Side-chain replacements in a minibinder against a phosphodiesterase domain

The binder covered a largely helical surface of the target, a PDEase domain-containing protein from Bilateria. Aliphatic and aromatic side chains formed the middle of this surface, and polar and charged groups lay around it.

Target sequence: MPKLVLATDMSKHMSLLADLKTMVEAKKVAGSSVLTLEKYSDRIQVLQSMIHLADLSNPTKPIDLYRSWNQRIMEEYWRQGDREKDLGLDLSPMCDRYNVTLEKSQVGFIDFIVHPIFETWADLVVPHAQHILDQLEVNREWYQERIPEEQQDARNNEGNDTRSGGDSPDET

Starting binder sequence: SSFFERLFELFVEAISKPEDGDEDLREFAYEALPTLIDLAKSHGELSDEIVEEFERLISSLGFSKDEYDELIDLLRS

Modelled complex:
Amino acid sequence: MPKLVLATDMSKHMSLLADLKTMVEAKKVAGSSVLTLEKYSDRIQVLQSMIHLADLSNPTKPIDLYRSWNQRIMEEYWRQGDREKDLGLDLSPMCDRYNVTLEKSQVGFIDFIVHPIFETWADLVVPHAQHILDQLEVNREWYQERIPEEQQDARNNEGNDTRSGGDSPDET
Amino acid sequence: SSFFERLFELFVEAISKPEDGDEDLREFAYEALPTLIDLAKSHGELSDEIVEEFERLISSLGFSKDEYDELIDLLRS
Repeated sequence: MPKLVLATDMSKHMSLLADLKTMVEAKKVAGSSVLTLEKYSDRIQVLQSMIHLADLSNPTKPIDLYRSWNQRIMEEYWRQGDREKDLGLDLSPMCDRYNVTLEKSQVGFIDFIVHPIFETWADLVVPHAQHILDQLEVNREWYQERIPEEQQDARNNEGNDTRSGGDSPDET
Repeated sequence: SSFFERLFELFVEAISKPEDGDEDLREFAYEALPTLIDLAKSHGELSDEIVEEFERLISSLGFSKDEYDELIDLLRS
């Protein structure tokens, strides 16, 4: 998982997104003219937002690249969880190889973090962002369709857990 | 033009304006360029025009030889 959306980065994310939305509104008021970067503070703000956008960009890539990156990150998280378990610590989020929540986590990451900032950038730099946003949605649906049934909404609670009763690690 | 052409035009505009003691802008460029280039490549949108413009920019920003070589290798790979 990109470190940029962990708890320590969330206030920076929200500040950068708010600043970006302010720049979009300023562009609209000026009548769709090219965004002017006359002030140093505006240039720094734009550059910081671009770095942030780039750091959040994996979910917008073709699905095979996005999946490959996620697999490498999950392998590292599982190794971290193994080390935490060996040390007697509580497992960190997403680090339990026997309770995989990657698909649900990626859908949430897209919906609450990645889509809003890419949509805001698309408003700022018009045109031709639609294929980027379309790929993001395709990737979102790919992971949504693969969320294990036991992790879904309240309809799963009408009966017993589908996989209760032990240390079964495979939740297909 | 494409989203990436427009994005990179803004990047070049933001980084290219002169400022005294502007090490911060060089640090931003060094941090941002690898990921922006990778993003454009991933979408098949690193055009020859973007490559040429970024090569000129990288040559102008006073990077060390190691930094320069790294960025040019990424851009041209």

The binder's first helix lay against target L47, M50, W121 and V125, and its second ran past target I44, I51 and A54 toward T60 and K61. Each variant was made from the best design so far, called the template, and compared with it. All structures and changes in binding were computed, and none was confirmed by measurement.

1. The first variant was S2→N/L7→Q/E19→L/H43→N. Binder S2 and E19 had only grazed the target, whereas L7 lay against target M50, L53 and W121, and H43 hydrogen-bonded to target T60. With these replacements, the binder was predicted to become far weaker. No reliable pose emerged. Shortening H43 may have broken its hydrogen bonds, but the four changes could not be separated.

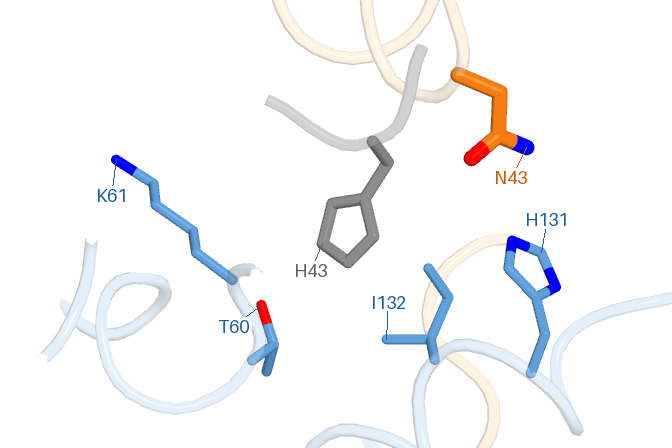
H43→N laid onto the template's pose near target T60, K61, H131 and I132, with the old side chain gray, the new one orange and target residues blue. Here and below, any dashes link polar atoms that lie close in one sampled model; the text goes by what most predictions agree on, which may be fewer bonds.

2. In R6→F/F11→W/E31→F/S42→D, the original residues had touched target V125, L47 and M50, I51, and K61, respectively. According to the prediction, this variant bound far worse than the template. It could not be placed with confidence. An aspartate might have paired with target K61, but three new aromatic side chains may have been too bulky for the interface.

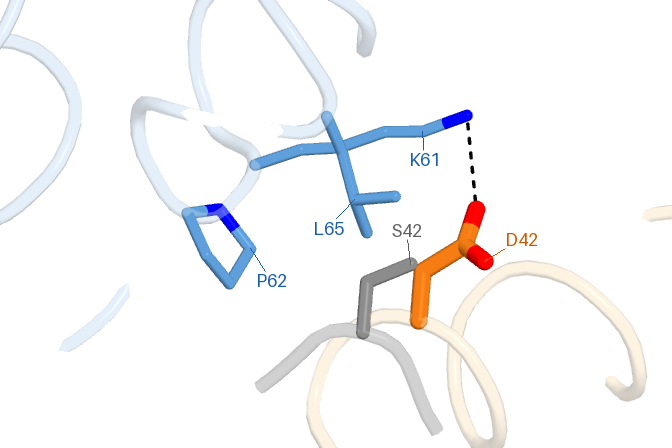
S42→D beside target K61, P62 and L65.

3. A14→Y/S42→Q enlarged two small residues, the alanine facing target R43 and L47 and the serine facing target K61. The variant was expected to bind much worse. Y14 hydrogen-bonded to the backbone of target L35, and Q42 to target K61. However, the pose shifted, and the second helix lost its contacts with target I44 and A54 and the salt bridge from binder D38 to target K61. The larger side chains probably gained their bonds at the expense of the overall fit.

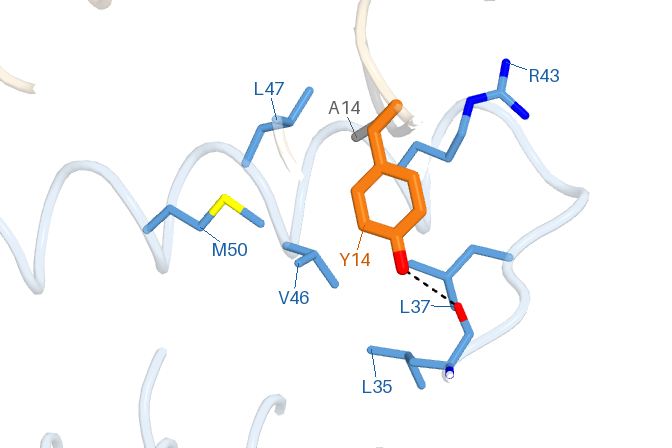
A14→Y among target L35, L37, R43, V46, L47 and M50.

4. L10→F/A32→V altered the leucine resting on target M50 and W121 and the alanine against target I51. Once both were introduced, the modelled binder became far weaker. No dependable complex was obtained. Both replacements kept the hydrophobic character while adding volume, suggesting that at least one site had little room to spare.

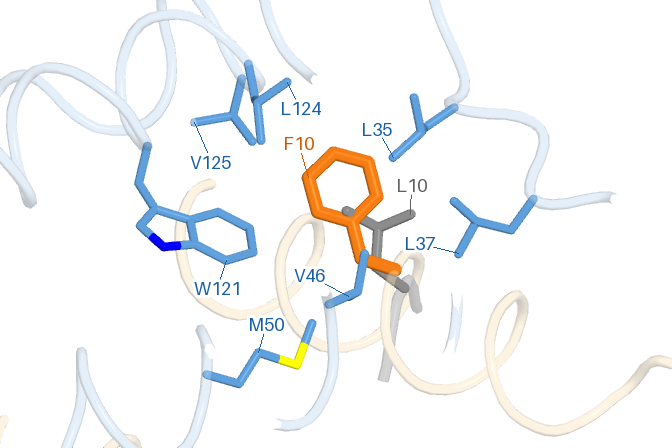
L10→F with surrounding target residues, including M50, W121 and V125.

5. L7→T/T35→S shortened the leucine contacting target M50, L53 and W121 and the threonine contacting target A54. The prediction put this variant about level with the template, which was retained. T7 gave up M50 and L53 but hydrogen-bonded to W121, and S35 still touched A54. A polar contact with the tryptophan may have offset the lost packing.

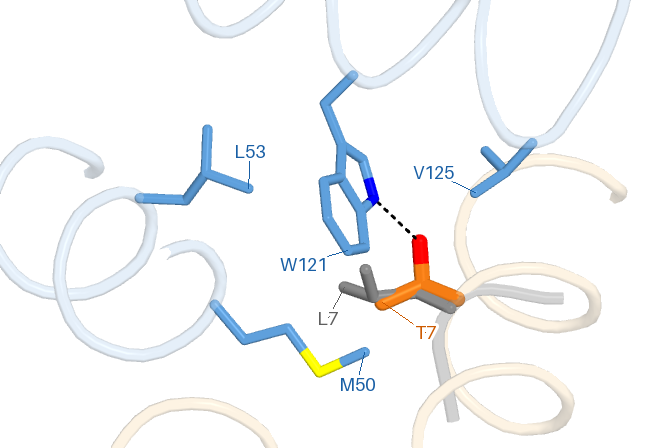
L7→T next to target M50, L53, W121 and V125.

6. L7→H/F28→W/A32→S changed the same leucine, the phenylalanine spanning target I44, L47, Q48 and I51, and the alanine beside I51. The variant was computed to bind far worse. Its placement was uncertain, so the contacts offered no explanation. The larger rings at positions 7 and 28 may have fitted poorly, and serine was a less natural partner for isoleucine.

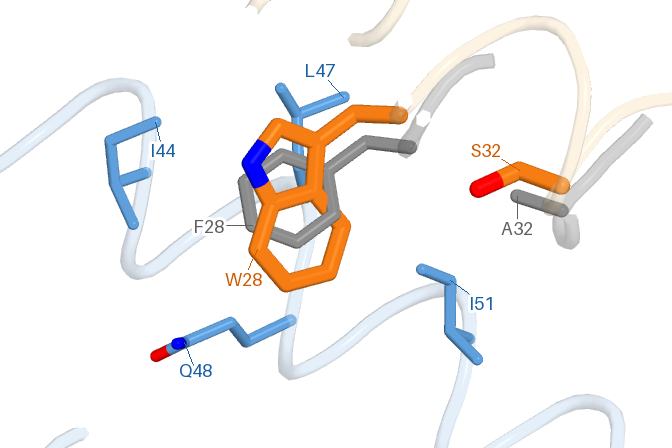
F28→W/A32→S facing target I44, L47, Q48 and I51.

7. F3→I/R6→F/K17→A replaced a ring lying among target W121, A122, V125, A129 and I132, an arginine on target V125, and a lysine near target R43. These replacements left the binder much weaker in the prediction. No trustworthy pose was found. Isoleucine may have covered the broad hydrophobic patch less fully than phenylalanine, although R6→F had also appeared in variant 2.

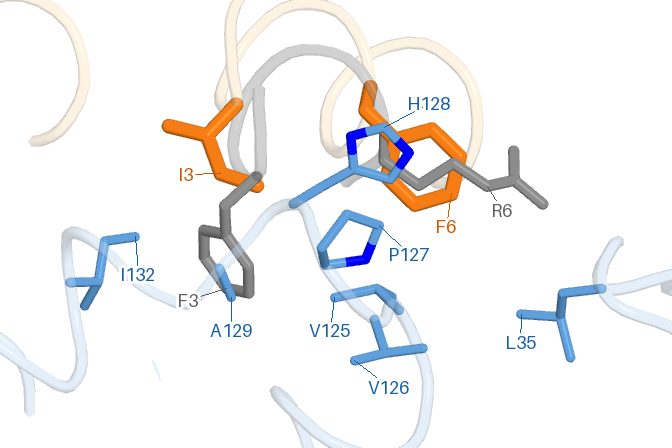
F3→I/R6→F near target L35, V125 to A129, and I132.

8. E13→F/F28→Y changed the glutamate against target L37 and the ring over target I44, L47, Q48 and I51. According to the prediction, the variant bound much like the template, and it was not adopted. F13 touched target T36 and L37. Y28 hydrogen-bonded to target Q48 but lost I51, so gains and losses may have balanced.

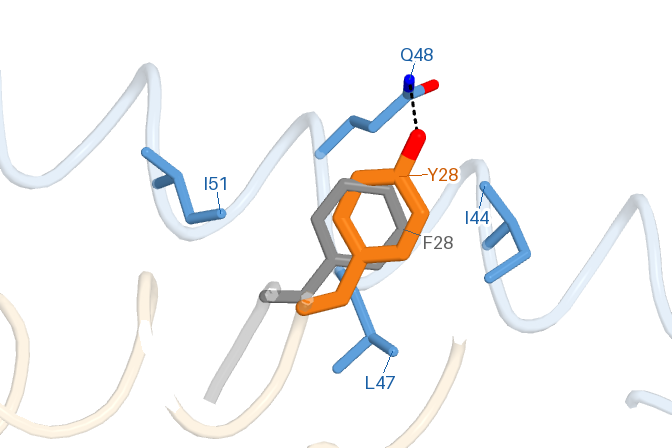
F28→Y over target I44, L47, Q48 and I51.

9. E13→R/F28→Y/S42→V/E45→Q revisited those two positions and also changed the serine beside target K61 and the glutamate hydrogen-bonded to target H131. The variant was predicted to bind far worse. R13 bonded to the backbone of target L35, Y28 again bonded to target Q48, and V42 touched target K61, P62 and L65. Yet Q45 made no lasting contact, and binder H43 lost a hydrogen bond and its packing with target T60. Disruption at the end of the second helix plausibly outweighed the new bonds.

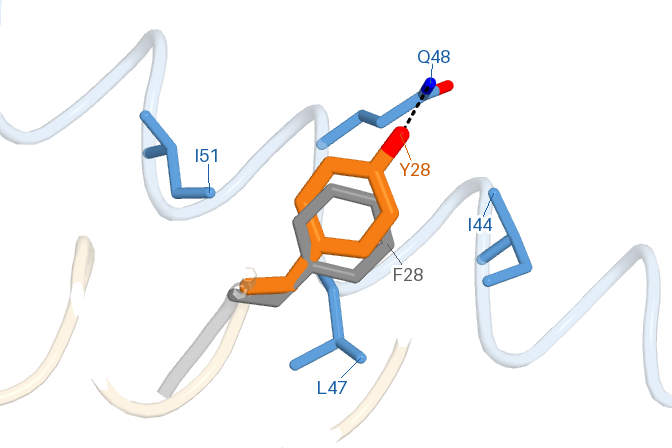
F28→Y with target I44, L47, Q48 and I51.

10. K17→H/E31→K exchanged residues touching target R43 and I51, respectively. With this pair in place, the binder was modelled as neither tighter nor weaker, and the template stood. H17 kept the contact with R43, while K31 had no steady partner. The glutamate's contact with I51 therefore seemed to contribute little.

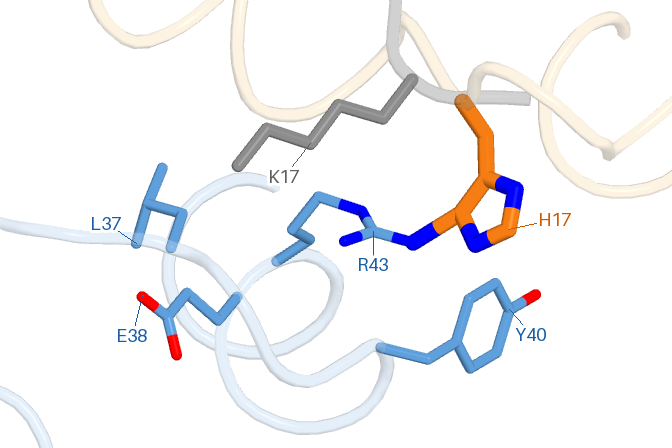
K17→H near target L37, E38, Y40 and R43.

11. In S1→M/L7→I/K17→G/E45→G, the serine had brushed target P127 and H128, the leucine had lain on target M50, L53 and W121, and the lysine and glutamate had met target R43 and H131. The computation had this variant binding worse than the template. M1 gained a backbone hydrogen bond to H128, but I7 kept only W121, without the hydrogen bond that threonine had made. The glycines left R43 and H131 almost unengaged and may also have loosened the binder's loops.

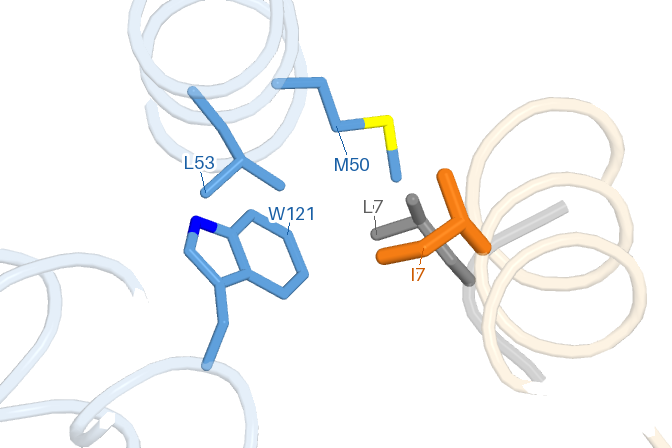
L7→I beside target M50, L53 and W121.

12. F3→L/E19→K/L39→M changed the ring on the target patch from W121 to I132, a glutamate just reaching target R43, and a leucine against target S57 and K61. The variant was expected to bind far worse. It had no credible pose. As in variant 7, loss of the aromatic ring was a possible cause, though a lysine near R43 could also have been repelled.

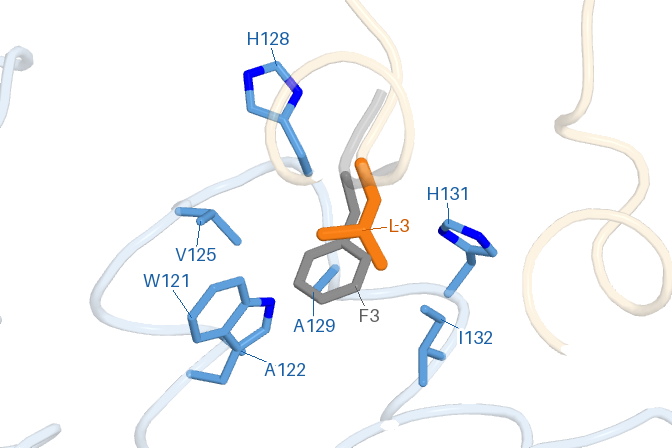
F3→L among target W121, A122, V125, H128, A129, H131 and I132.

13. R6→Q/L36→F replaced the residues lying on target V125 and A54. Once they were introduced, predicted binding became far weaker. The complex could not be modelled reliably. Phenylalanine may have crowded A54, or glutamine may have covered V125 less well than the longer arginine.

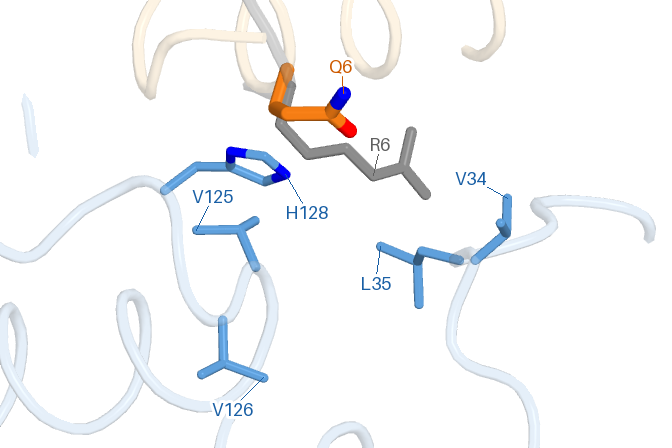
R6→Q near target V34, L35, V125, V126 and H128.

14. F28→Y/T35→S combined replacements of the ring on target I44, L47, Q48 and I51 and the threonine on target A54. According to the prediction, this variant bound better, and it became the template. Y28 hydrogen-bonded to Q48, S35 only skimmed the surface, and binder F3 gained a backbone hydrogen bond with target H128. The tyrosine probably suited a site where hydrophobic residues bordered an amide. Neither replacement had brought a gain in its earlier combinations, so neither could be credited alone.

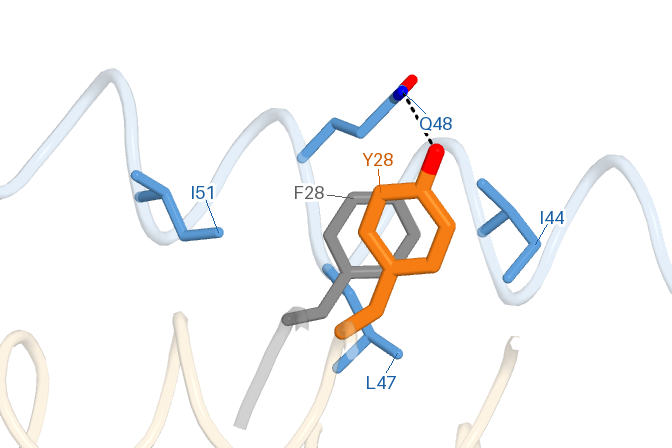
F28→Y against target I44, L47, Q48 and I51.

15. V12→A/E13→R/S16→K/L39→M was made on the new template, in which V12 and S16 had no steady contacts, E13 touched target L37, and L39 only grazed target L53 and S57. The variant was computed to bind better, and all four replacements were carried forward. A12 remained out of contact, R13 hydrogen-bonded to the backbone of target L35, and K16 made a backbone hydrogen bond to target R43. M39 settled against target A54, S57 and F118, perhaps helped by its flexibility. These additions apparently outweighed lost packing on target V46, V125 and I132. E13→R and L39→M had each appeared in a poorly rated variant, so their effect could not be read apart from their companions.

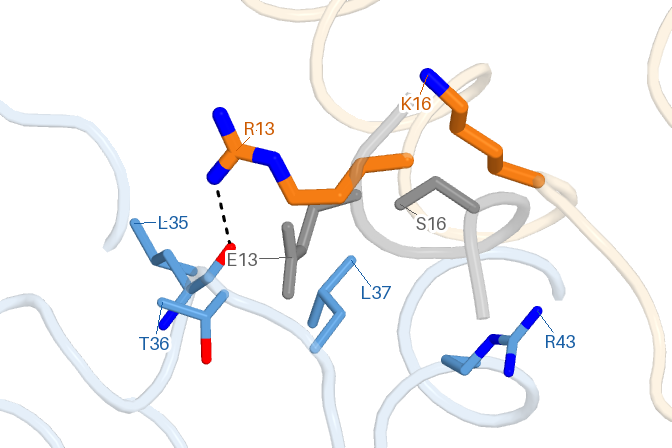
E13→R/S16→K beside target L35, T36, L37 and R43.

16. L7→Q/I15→V/S35→K changed the leucine now touching target M50 and W121, the isoleucine on target L47, and the serine barely reaching target A54 and D55. With these replacements, the binder was predicted to become tighter, and the variant replaced the template. Q7 hydrogen-bonded to W121, V15 kept L47, and K35 lay along target I51 to form a salt bridge with D55. Binder K16 also paired with target E38, although binder F3 lost its backbone bond to target H128. Better charge pairing was a likely contributor. L7→Q, also present in variant 1, was evidently tolerable in this setting.

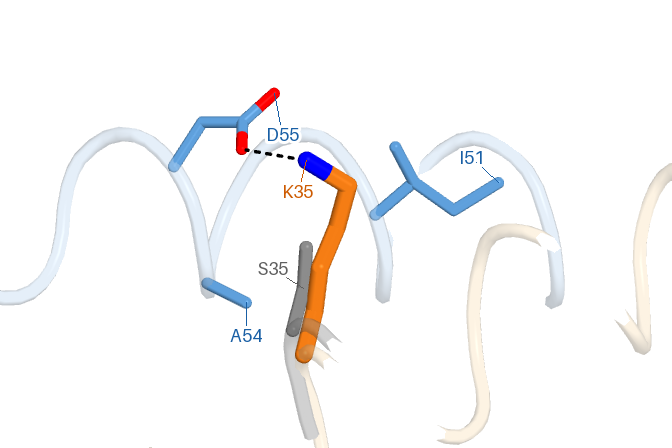
S35→K next to target I51, A54 and D55.

Variant 16 was the best design overall, with a confidently modelled interface and far better predicted binding than the starting binder.

Final binder sequence: SSFFERQFELFARAVKKPEDGDEDLREYAYEALPKLIDMAKSHGELSDEIVEEFERLISSLGFSKDEYDELIDLLRS

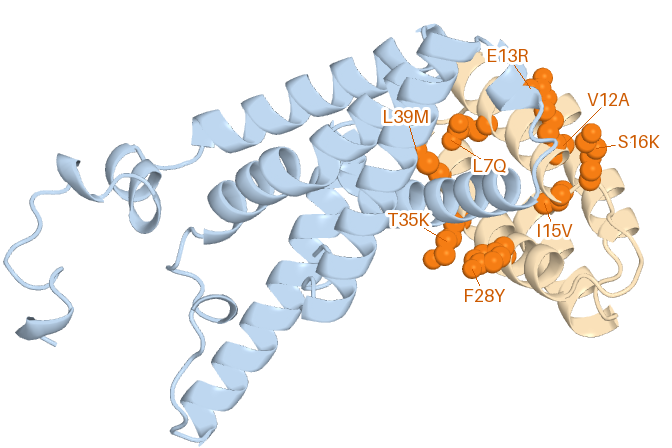
The final complex, with the target pale blue, the binder pale orange and side chains differing from the start shown as orange spheres.

The predictions favored a closely fitted hydrophobic center. Binder F3 covered target W121, A129 and I132, L10 met W121, F11 met target L47 and M50, and flexible M39 reached target F118. Small alanines at binder positions 14 and 32 and a medium aliphatic residue at 15 completed this face.

Around it, the favored side chains combined packing with a specific polar partner: glutamine at 7 for target W121, tyrosine at 28 for target Q48, lysine at 35 for target D55, and histidine at 43 for target T60. At the rim, binder R13 reached the backbone of target L35, K16 paired with target E38, and D22 bonded to target Y40.

The predictions argued against added bulk at binder positions 10, 11, 14, 32 and 36, a ring larger than tyrosine at 28, and replacement of F3, R6, S42, H43 or E45. Every such variant was computed to bind worse, but each carried several replacements, so these cautions applied most firmly to the combinations tested.